# Nanobody substitutions at the surface of an antibiotic biosynthesis monooxygenase

The surface covered by this nanobody (VHH) ran from a helical region of the target, across a loop, to a strand, with hydrophobic side chains lying among charged ones. The target was an antibiotic biosynthesis monooxygenase from Hyphomicrobiales. Every structure and outcome here came from computational prediction, and none was measured in an experiment.

Target sequence: MIVSLIATLMAHPETREELFRLLVDQVGPTRAEHGCIDYNLHIDASDPCVFVFYENWESQADLDAHMKMPHLEPLLSQIDRLLAKPIEMWRLQPAELAATG

Starting nanobody: EVQLVESGGGLVQPGGSLTLSCAASGFTFSDYVMAWYRQAPGKKRELVALIFVIGYSSYMKSVKGRFTISRDNAKNSVYLQMNSLRAEDTAVYYCAADRDVSPPKYWGQGTLVTVSS

Structure prediction before any mutation:
Amino acid sequence: MIVSLIATLMAHPETREELFRLLVDQVGPTRAEHGCIDYNLHIDASDPCVFVFYENWESQADLDAHMKMPHLEPLLSQIDRLLAKPIEMWRLQPAELAATG
Amino acid sequence: EVQLVESGGGLVQPGGSLTLSCAASGFTFSDYVMAWYRQAPGKKRELVALIFVIGYSSYMKSVKGRFTISRDNAKNSVYLQMNSLRAEDTAVYYCAADRDVSPPKYWGQGTLVTVSS
């Protein structure tokens, strides 16, 4: 079953550029992972300190493996300093599937 | 089937310390981001801290430097060490597993922390 999620990261003004670079650096390696369907980085249109990933994975096992990948370490080891508040993650399902369900 | 059971709450003086514990069962603990939330009277439940599957953590601003989240995957447990407690930290603290939906799908029953002289 495809796993869909949104992850939102909010930087401090003074860490924004560093966070952005680290997030951009994640895109290529993540898209090359087994089971990655989409891994798309966005900047909020109103607040340049707010970044959003929209992600689709072929399975929960693929997402679980992603969360343990070594290329995440430069980001995760610094995440508390870089973020103004903890990361928010939203697990999604298609609204039509939930309505029939 | 899924259970999250908090313990360690109580009454403490300002400046004091408490350790909260959460025992988890019914899911593969090592695959979940674990979190502590709190809800003070008359306020919305808020995320206090989370700990990623590989052990890095993130904190809300008002608790940074005072609270430490940790996990023990062998014991299926997550902890919150709370130091330098303040009256504003008074709340019911909830253990949560944050993976499937926002807000988290799995919640504990909560443990009360009261900071008062």

Residues are numbered sequentially along each chain, without an antibody numbering scheme. At the start, the binder's CDR1 lay by target D64 and K68, CDR2 covered residues from M67 to I87, and CDR3 reached Q60, D64 and R91. Each candidate was made from, and compared with, the best design up to that point, called the current lead.

## Candidate 1: S58M/V101K

Binder S58, in CDR2, rested against target P86, while V101, in CDR3, only grazed target M89. With methionine and lysine in their places, the modelled interface deteriorated sharply. No reliable pose was predicted, so contacts could not explain the loss.

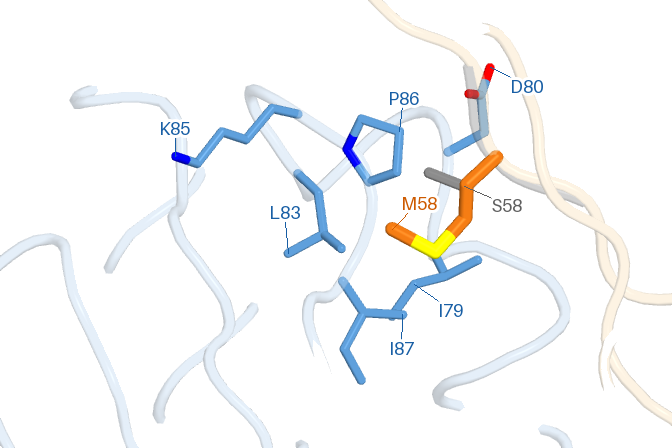
S58M laid onto the earlier design's pose near target I79, D80, P86 and I87, with the old side chain gray, the new one orange and target residues blue. Only one of the repeated predictions is pictured each time, with dashes for its possible hydrogen bonds; the description keeps to bonds found in a majority of the models.

## Candidate 2: S58Q/S102I

Glutamine replaced binder S58 beside target P86, and isoleucine replaced S102, a CDR3 residue that brushed target M89 and W90. The modelled interface improved greatly, and this candidate became the current lead.

Q58 lay against target I79, D80 and P86 and hydrogen-bonded to the I87 backbone. I102 contacted target I87 and M89, forming a backbone-to-backbone hydrogen bond with the latter, and binder D100 and V101 gained contacts too. Glutamine probably reached a backbone partner too distant for serine, although neither substitution was tested alone.

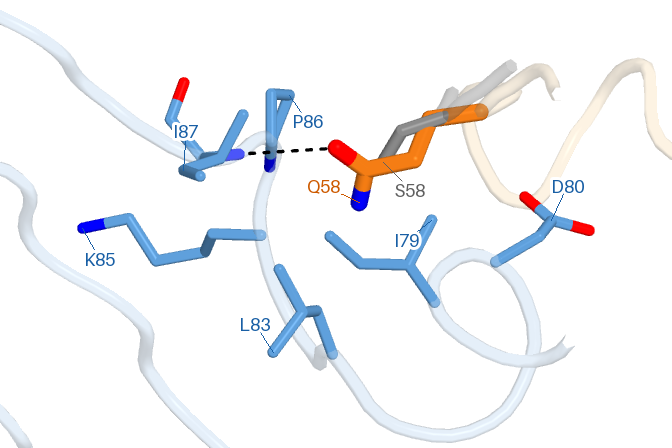
S58Q beside target I79, D80, P86 and I87.

## Candidate 3: I54R/D100Q

Binder I54 sat against target K68 and L76, while D100 formed a salt bridge with target R91, hydrogen-bonded to Q60 and touched L63. Changing them to arginine and glutamine made the modelled interface deteriorate severely, leaving no dependable pose. Arginine may have been repelled by target K68, but its effect could not be separated from that of D100Q.

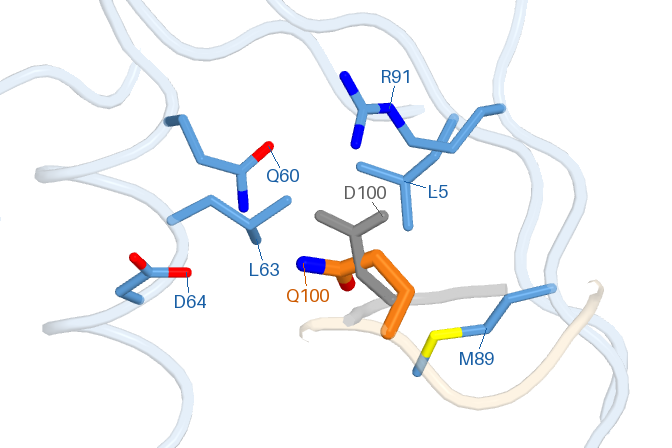
D100Q among target Q60, L63, M89 and R91.

## Candidate 4: Q58F/D100Y

Aromatic rings replaced binder Q58, which bonded to the target I87 backbone, and D100, the partner of target R91. The modelled interface deteriorated.

F58 spread over target I79, D80, L83, K85 and P86 but lacked the hydrogen bond. Y100 hydrogen-bonded to target Q60 and R91 and touched L63 and M89, without a salt bridge. The broader contact apparently did not make up for a lost polar interaction or the added bulk.

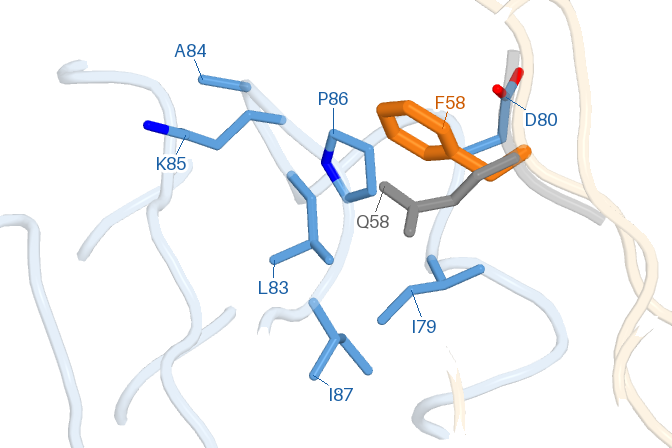
Q58F with target I79, D80, L83, K85, P86 and I87.

## Candidate 5: Y56T/S57R

In CDR2, Y56 lay across target E73, L76 and S77 and hydrogen-bonded to E73, whereas S57 scarcely reached target I79 and D80. A large deterioration of the modelled interface followed their replacement by threonine and arginine. The binder could not be placed with confidence. Threonine was plausibly too short to cover the helix as the ring had, though arginine may also have interfered.

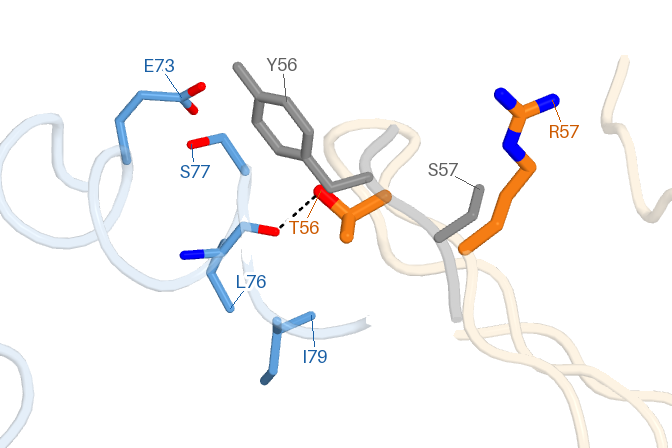
Y56T/S57R near target E73, L76, S77 and I79.

## Candidate 6: Y59V

Binder Y59, which made a backbone hydrogen bond to target D80, was changed to valine. The modelled interface deteriorated steeply, and no trustworthy pose emerged. Valine has the same backbone groups, so that contact alone did not explain the result. Tyrosine may have helped hold this stretch of the nanobody in shape.

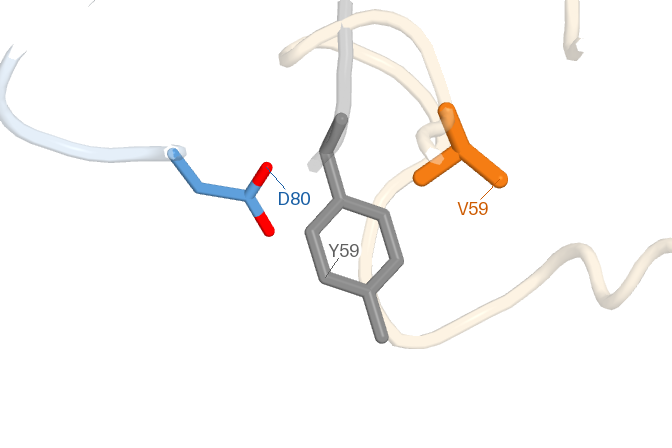
Y59V next to target D80.

## Candidate 7: D100V

Valine replaced binder D100, removing the carboxylate that paired with target R91 and bonded to Q60 beside L63. The modelled interface improved, and the substitution was carried forward in the current lead.

V100 nestled against target L63 and M67, and binder R99 gained packing against target D64. A compact nonpolar side chain probably suited this leucine and methionine patch better than a charge, which is costly to strip of water even when it forms a salt bridge.

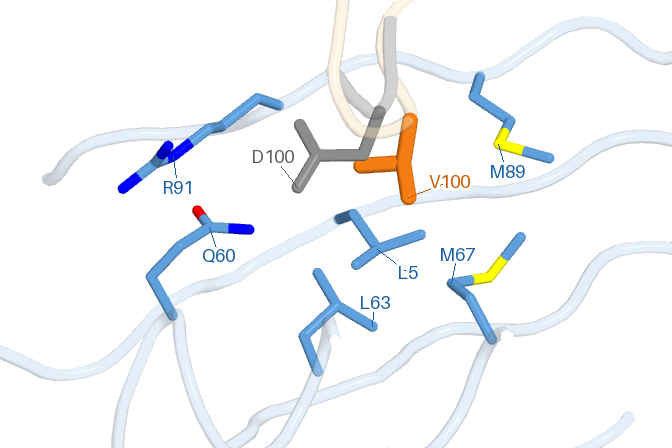
D100V among target Q60, L63, M67, M89 and R91.

## Candidate 8: D31K/Y56I

Binder D31, in CDR1, formed a salt bridge with target K68 while lying near the like-charged D64, and Y56 covered target E73, L76 and S77. With lysine and isoleucine there, the modelled interface deteriorated greatly. No pose was reliable enough to interpret, but both a positive charge facing K68 and the loss of the ring were plausible causes.

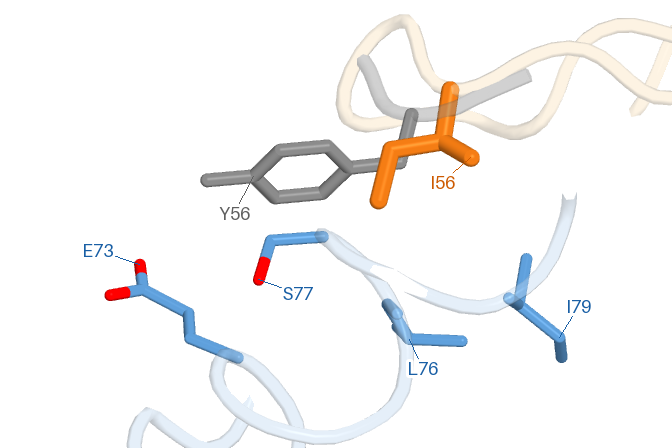
Y56I beside target E73, L76, S77 and I79.

## Candidate 9: Y56F/R99D

This pair removed the hydroxyl of binder Y56, which bonded to target E73, and reversed the charge of R99, which touched target Q60 and paired with D64. The result was a deterioration of the modelled interface.

F56 kept the ring's contacts without the hydrogen bond. D99 bonded to target Q60 and formed a salt bridge with R91, but brought negative charge close to D64. That repulsion, or the lost bonds, may have outweighed the new pairing.

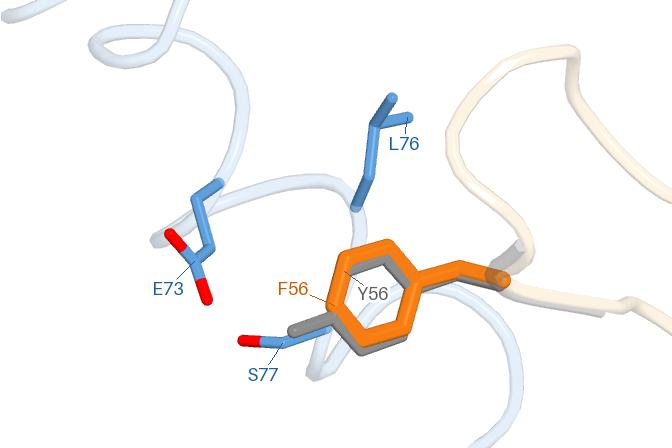
Y56F against target E73, L76 and S77.

## Candidate 10: D31S

Serine removed the charge of binder D31, which lay near both target D64 and its salt-bridge partner, target K68. From this single change, the modelled interface deteriorated sharply. S31 made only glancing contact with K68, suggesting that attraction to the lysine had been worth more than relief from the nearby aspartate.

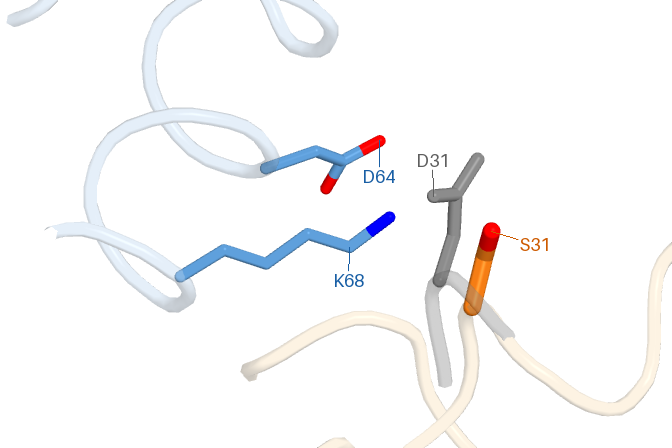
D31S with target D64 and K68.

## Candidate 11: F52Y/V100L

Binder F52, seated among target M67, L76, I79 and I87, gained a hydroxyl, and V100, against target L63 and M67, grew to leucine. The modelled interface deteriorated by a wide margin.

Y52 retained only target L76 and I79, while L100 touched L63, M89 and R91, so neither reached M67. The hydroxyl may have been unwelcome in such nonpolar surroundings, or leucine may have fitted less well than the shorter valine.

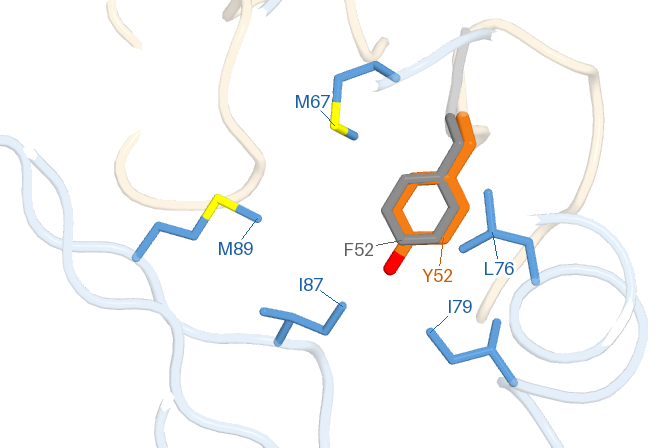
F52Y among target M67, L76, I79, I87 and M89.

## Candidate 12: S30T/I102S

Binder S30, which skimmed target K68, became threonine. I102, which in the current lead touched target E88 and shared a backbone hydrogen bond with M89, returned to serine. The modelled interface improved, making this the current lead.

T30 still hardly touched K68, and S102 kept the backbone bond, so the contacts did not explain the gain. They did suggest that isoleucine's bulk was dispensable.

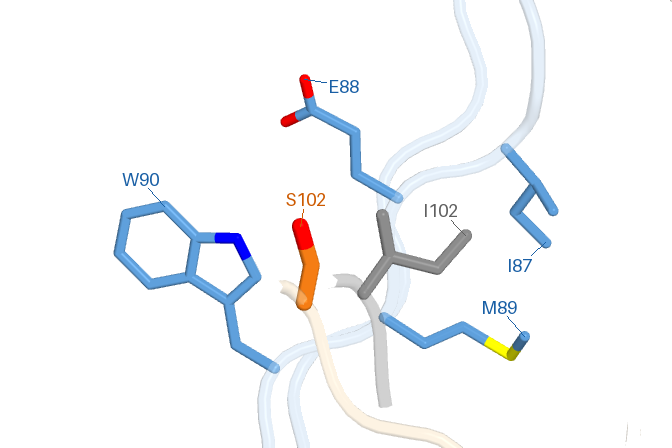
I102S alongside target I87, E88, M89 and W90.

## Candidate 13: S57T/R99K

Threonine replaced binder S57, on the fringe of target I79 and D80, and lysine replaced R99, which contacted target Q60 and paired with D64. The modelled interface deteriorated heavily.

Both new residues kept the old contacts, including the salt bridge. However, binder V100 lost target M67, and V101 moved from target R91 to I87 and M89. A rearrangement of CDR3 may therefore have mattered more than either residue's direct contacts.

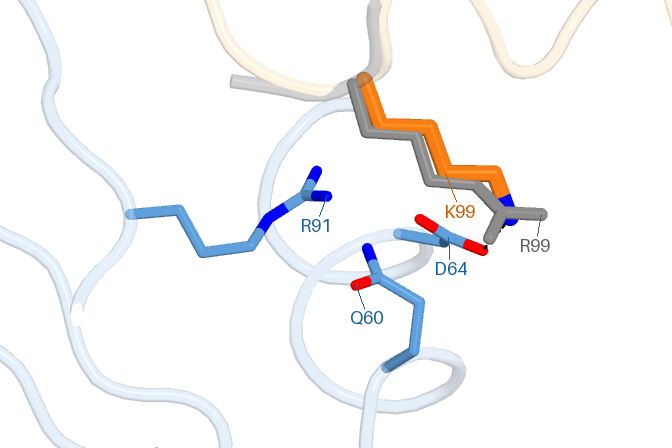
R99K near target Q60, D64 and R91.

## Candidate 14: V53I/Y59D

Binder V53 leaned on target M67, and Y59 made its backbone bond to target D80. With isoleucine and aspartate substituted, the modelled interface deteriorated severely, and the pose became uncertain. The loss was consistent with a need for tyrosine at 59, as Y59V had suggested, though crowding from I53 remained possible.

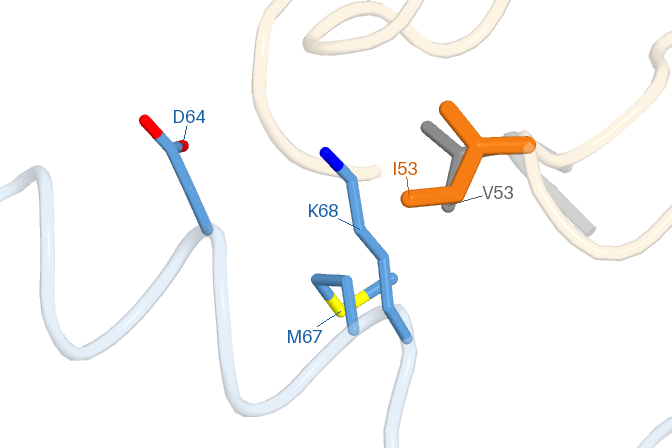
V53I laid onto the earlier design's pose near target D64, M67 and K68.

## Candidate 15: Q58L/S102V

In the current lead, Q58 hydrogen-bonded to the backbones of target I79 and I87, and S102 to that of M89. Substituting leucine and valine caused the modelled interface to deteriorate greatly.

L58 touched target I79, D80, L83, P86 and I87 without hydrogen bonding, and V102 lost the M89 bond. Binder F52 and V100 also lost hydrophobic contacts, although D98 gained a salt bridge with target R91. The bonds to the target backbone had probably helped position the binder.

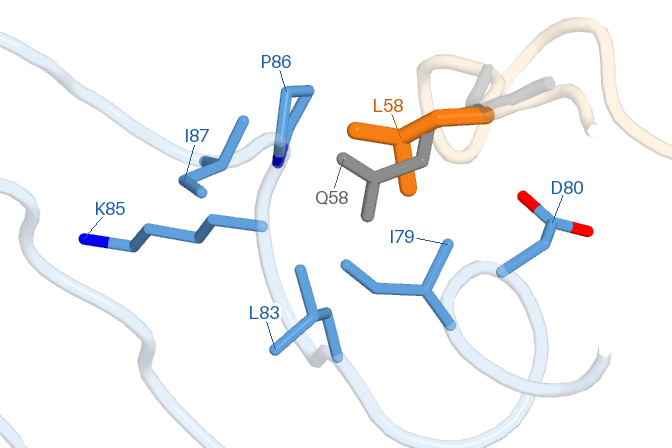
Q58L among target I79, D80, L83, P86 and I87.

## Candidate 16: R99F

Phenylalanine replaced binder R99, which lay along target Q60 and D64 and formed a salt bridge with the latter. The modelled interface deteriorated. F99 contacted target M89 instead, and target M67 lost binder V53 and V100 while gaining F52. The ring's new packing seemingly could not replace arginine's combination of charge and shape.

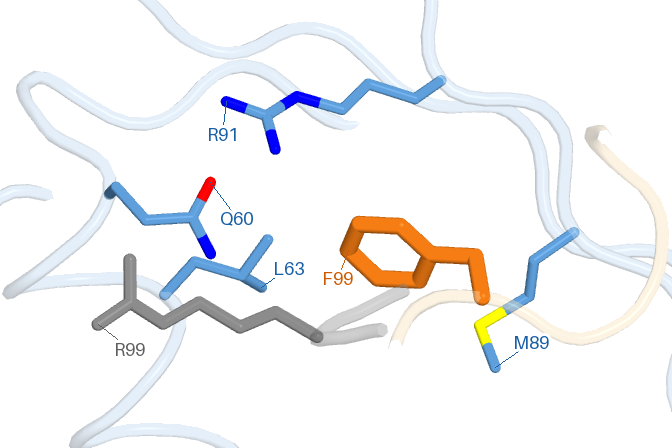
R99F near target Q60, L63, M89 and R91, with the old binder laid onto the new pose.

## Candidate 17: Q58L/S102G

Leucine and glycine replaced binder Q58 and S102, both hydrogen-bonded to the target backbone. A steep deterioration of the modelled interface resulted.

The pose shifted, with L58 touching target D80, L83 and P86 and G102 scarcely meeting M89. Binder V53 and V100 both lost target M67. The missing hydrogen bonds were again a likely cause, but Q58L was never separated from a change at 102.

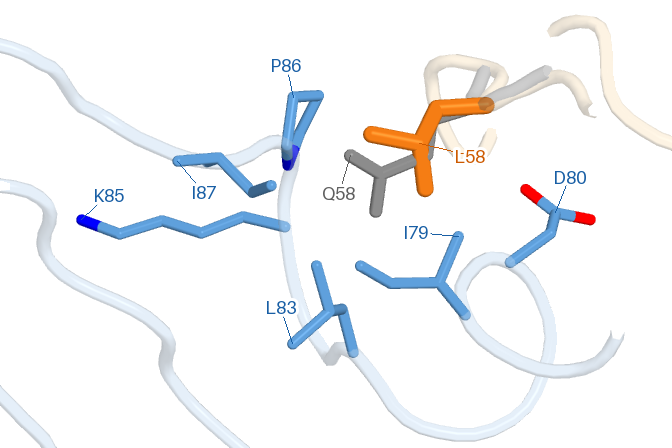
Q58L with target I79, D80, L83, K85, P86 and I87.

## Candidate 18: I54N/R99D

Binder I54, against target K68 and L76, became asparagine, and R99, paired with target D64, became aspartate. The modelled interface deteriorated sharply, with no convincing pose. Lost hydrophobic cover over L76 and repulsion from D64 could each have contributed.

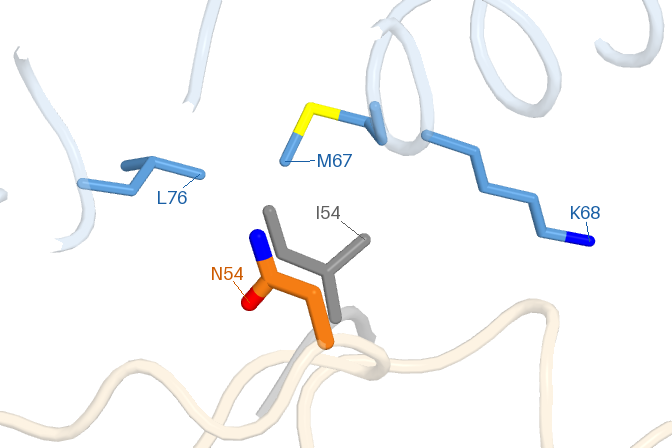
I54N laid onto the earlier design's pose near target M67, K68 and L76.

## Candidate 19: F52R/Q58F

Arginine replaced binder F52 amid target L76, I79 and I87, and phenylalanine replaced Q58, which bonded to the target backbone. Here the modelled interface deteriorated greatly, and no pose could be assigned with confidence. A charge in that hydrophobic patch was probably costly, and phenylalanine could not supply glutamine's hydrogen bonds.

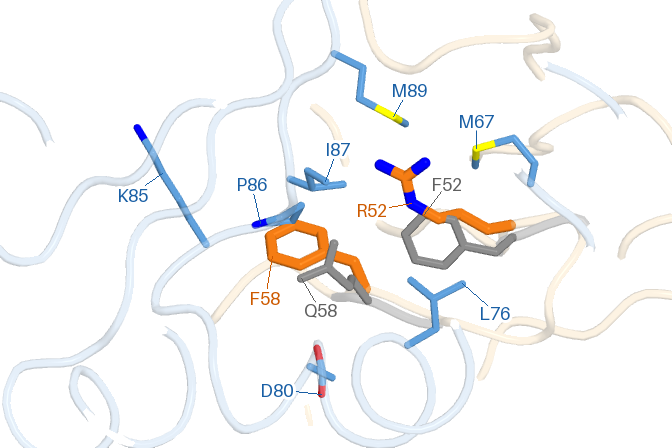
F52R/Q58F laid onto the earlier design's pose near target M67, L76, D80, P86 and I87.

## The final design

Candidate 12 was the best overall, differing from the start by S30T/S58Q/D100V. Its modelled interface was greatly improved over the starting one and was predicted with confidence.

Final sequence: EVQLVESGGGLVQPGGSLTLSCAASGFTFTDYVMAWYRQAPGKKRELVALIFVIGYSQYMKSVKGRFTISRDNAKNSVYLQMNSLRAEDTAVYYCAADRVVSPPKYWGQGTLVTVSS

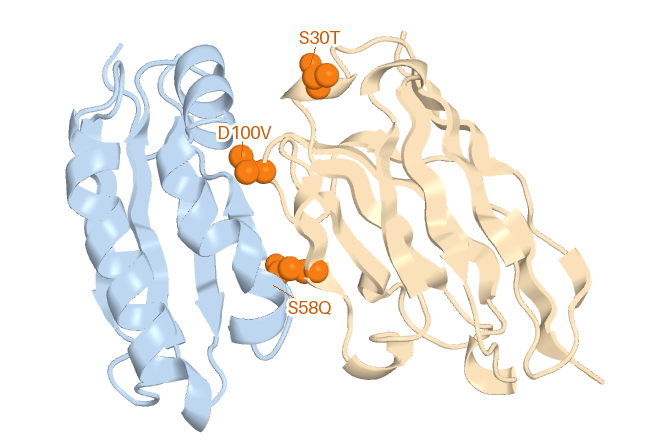
The whole final complex, with the target pale blue, the binder pale orange and side chains that differ from the start as orange spheres.

## What the target wants from a binder

The predictions favored a hydrophobic center, with binder F52, V53 and I54 covering target M67, L76, I79 and I87, and a compact valine at 100 against target L63, M67 and M89.

Around it, they favored matched polar partners: an acid at binder 31 for target K68, arginine at 99 for target D64, and tyrosine at 56 for target E73. Glutamine at 58 reached the backbones of target I79 and I87, binder Y59 and framework K64 held target D80, and serine at 102 sufficed for backbone pairing with target M89.

Single substitutions argued against serine at binder 31, valine at 59 and phenylalanine at 99. Paired substitutions, with less certain attribution, argued against polar or charged residues at 52 and 54, nonpolar residues at 58, and replacing Y56 or R99 even with a close chemical relative.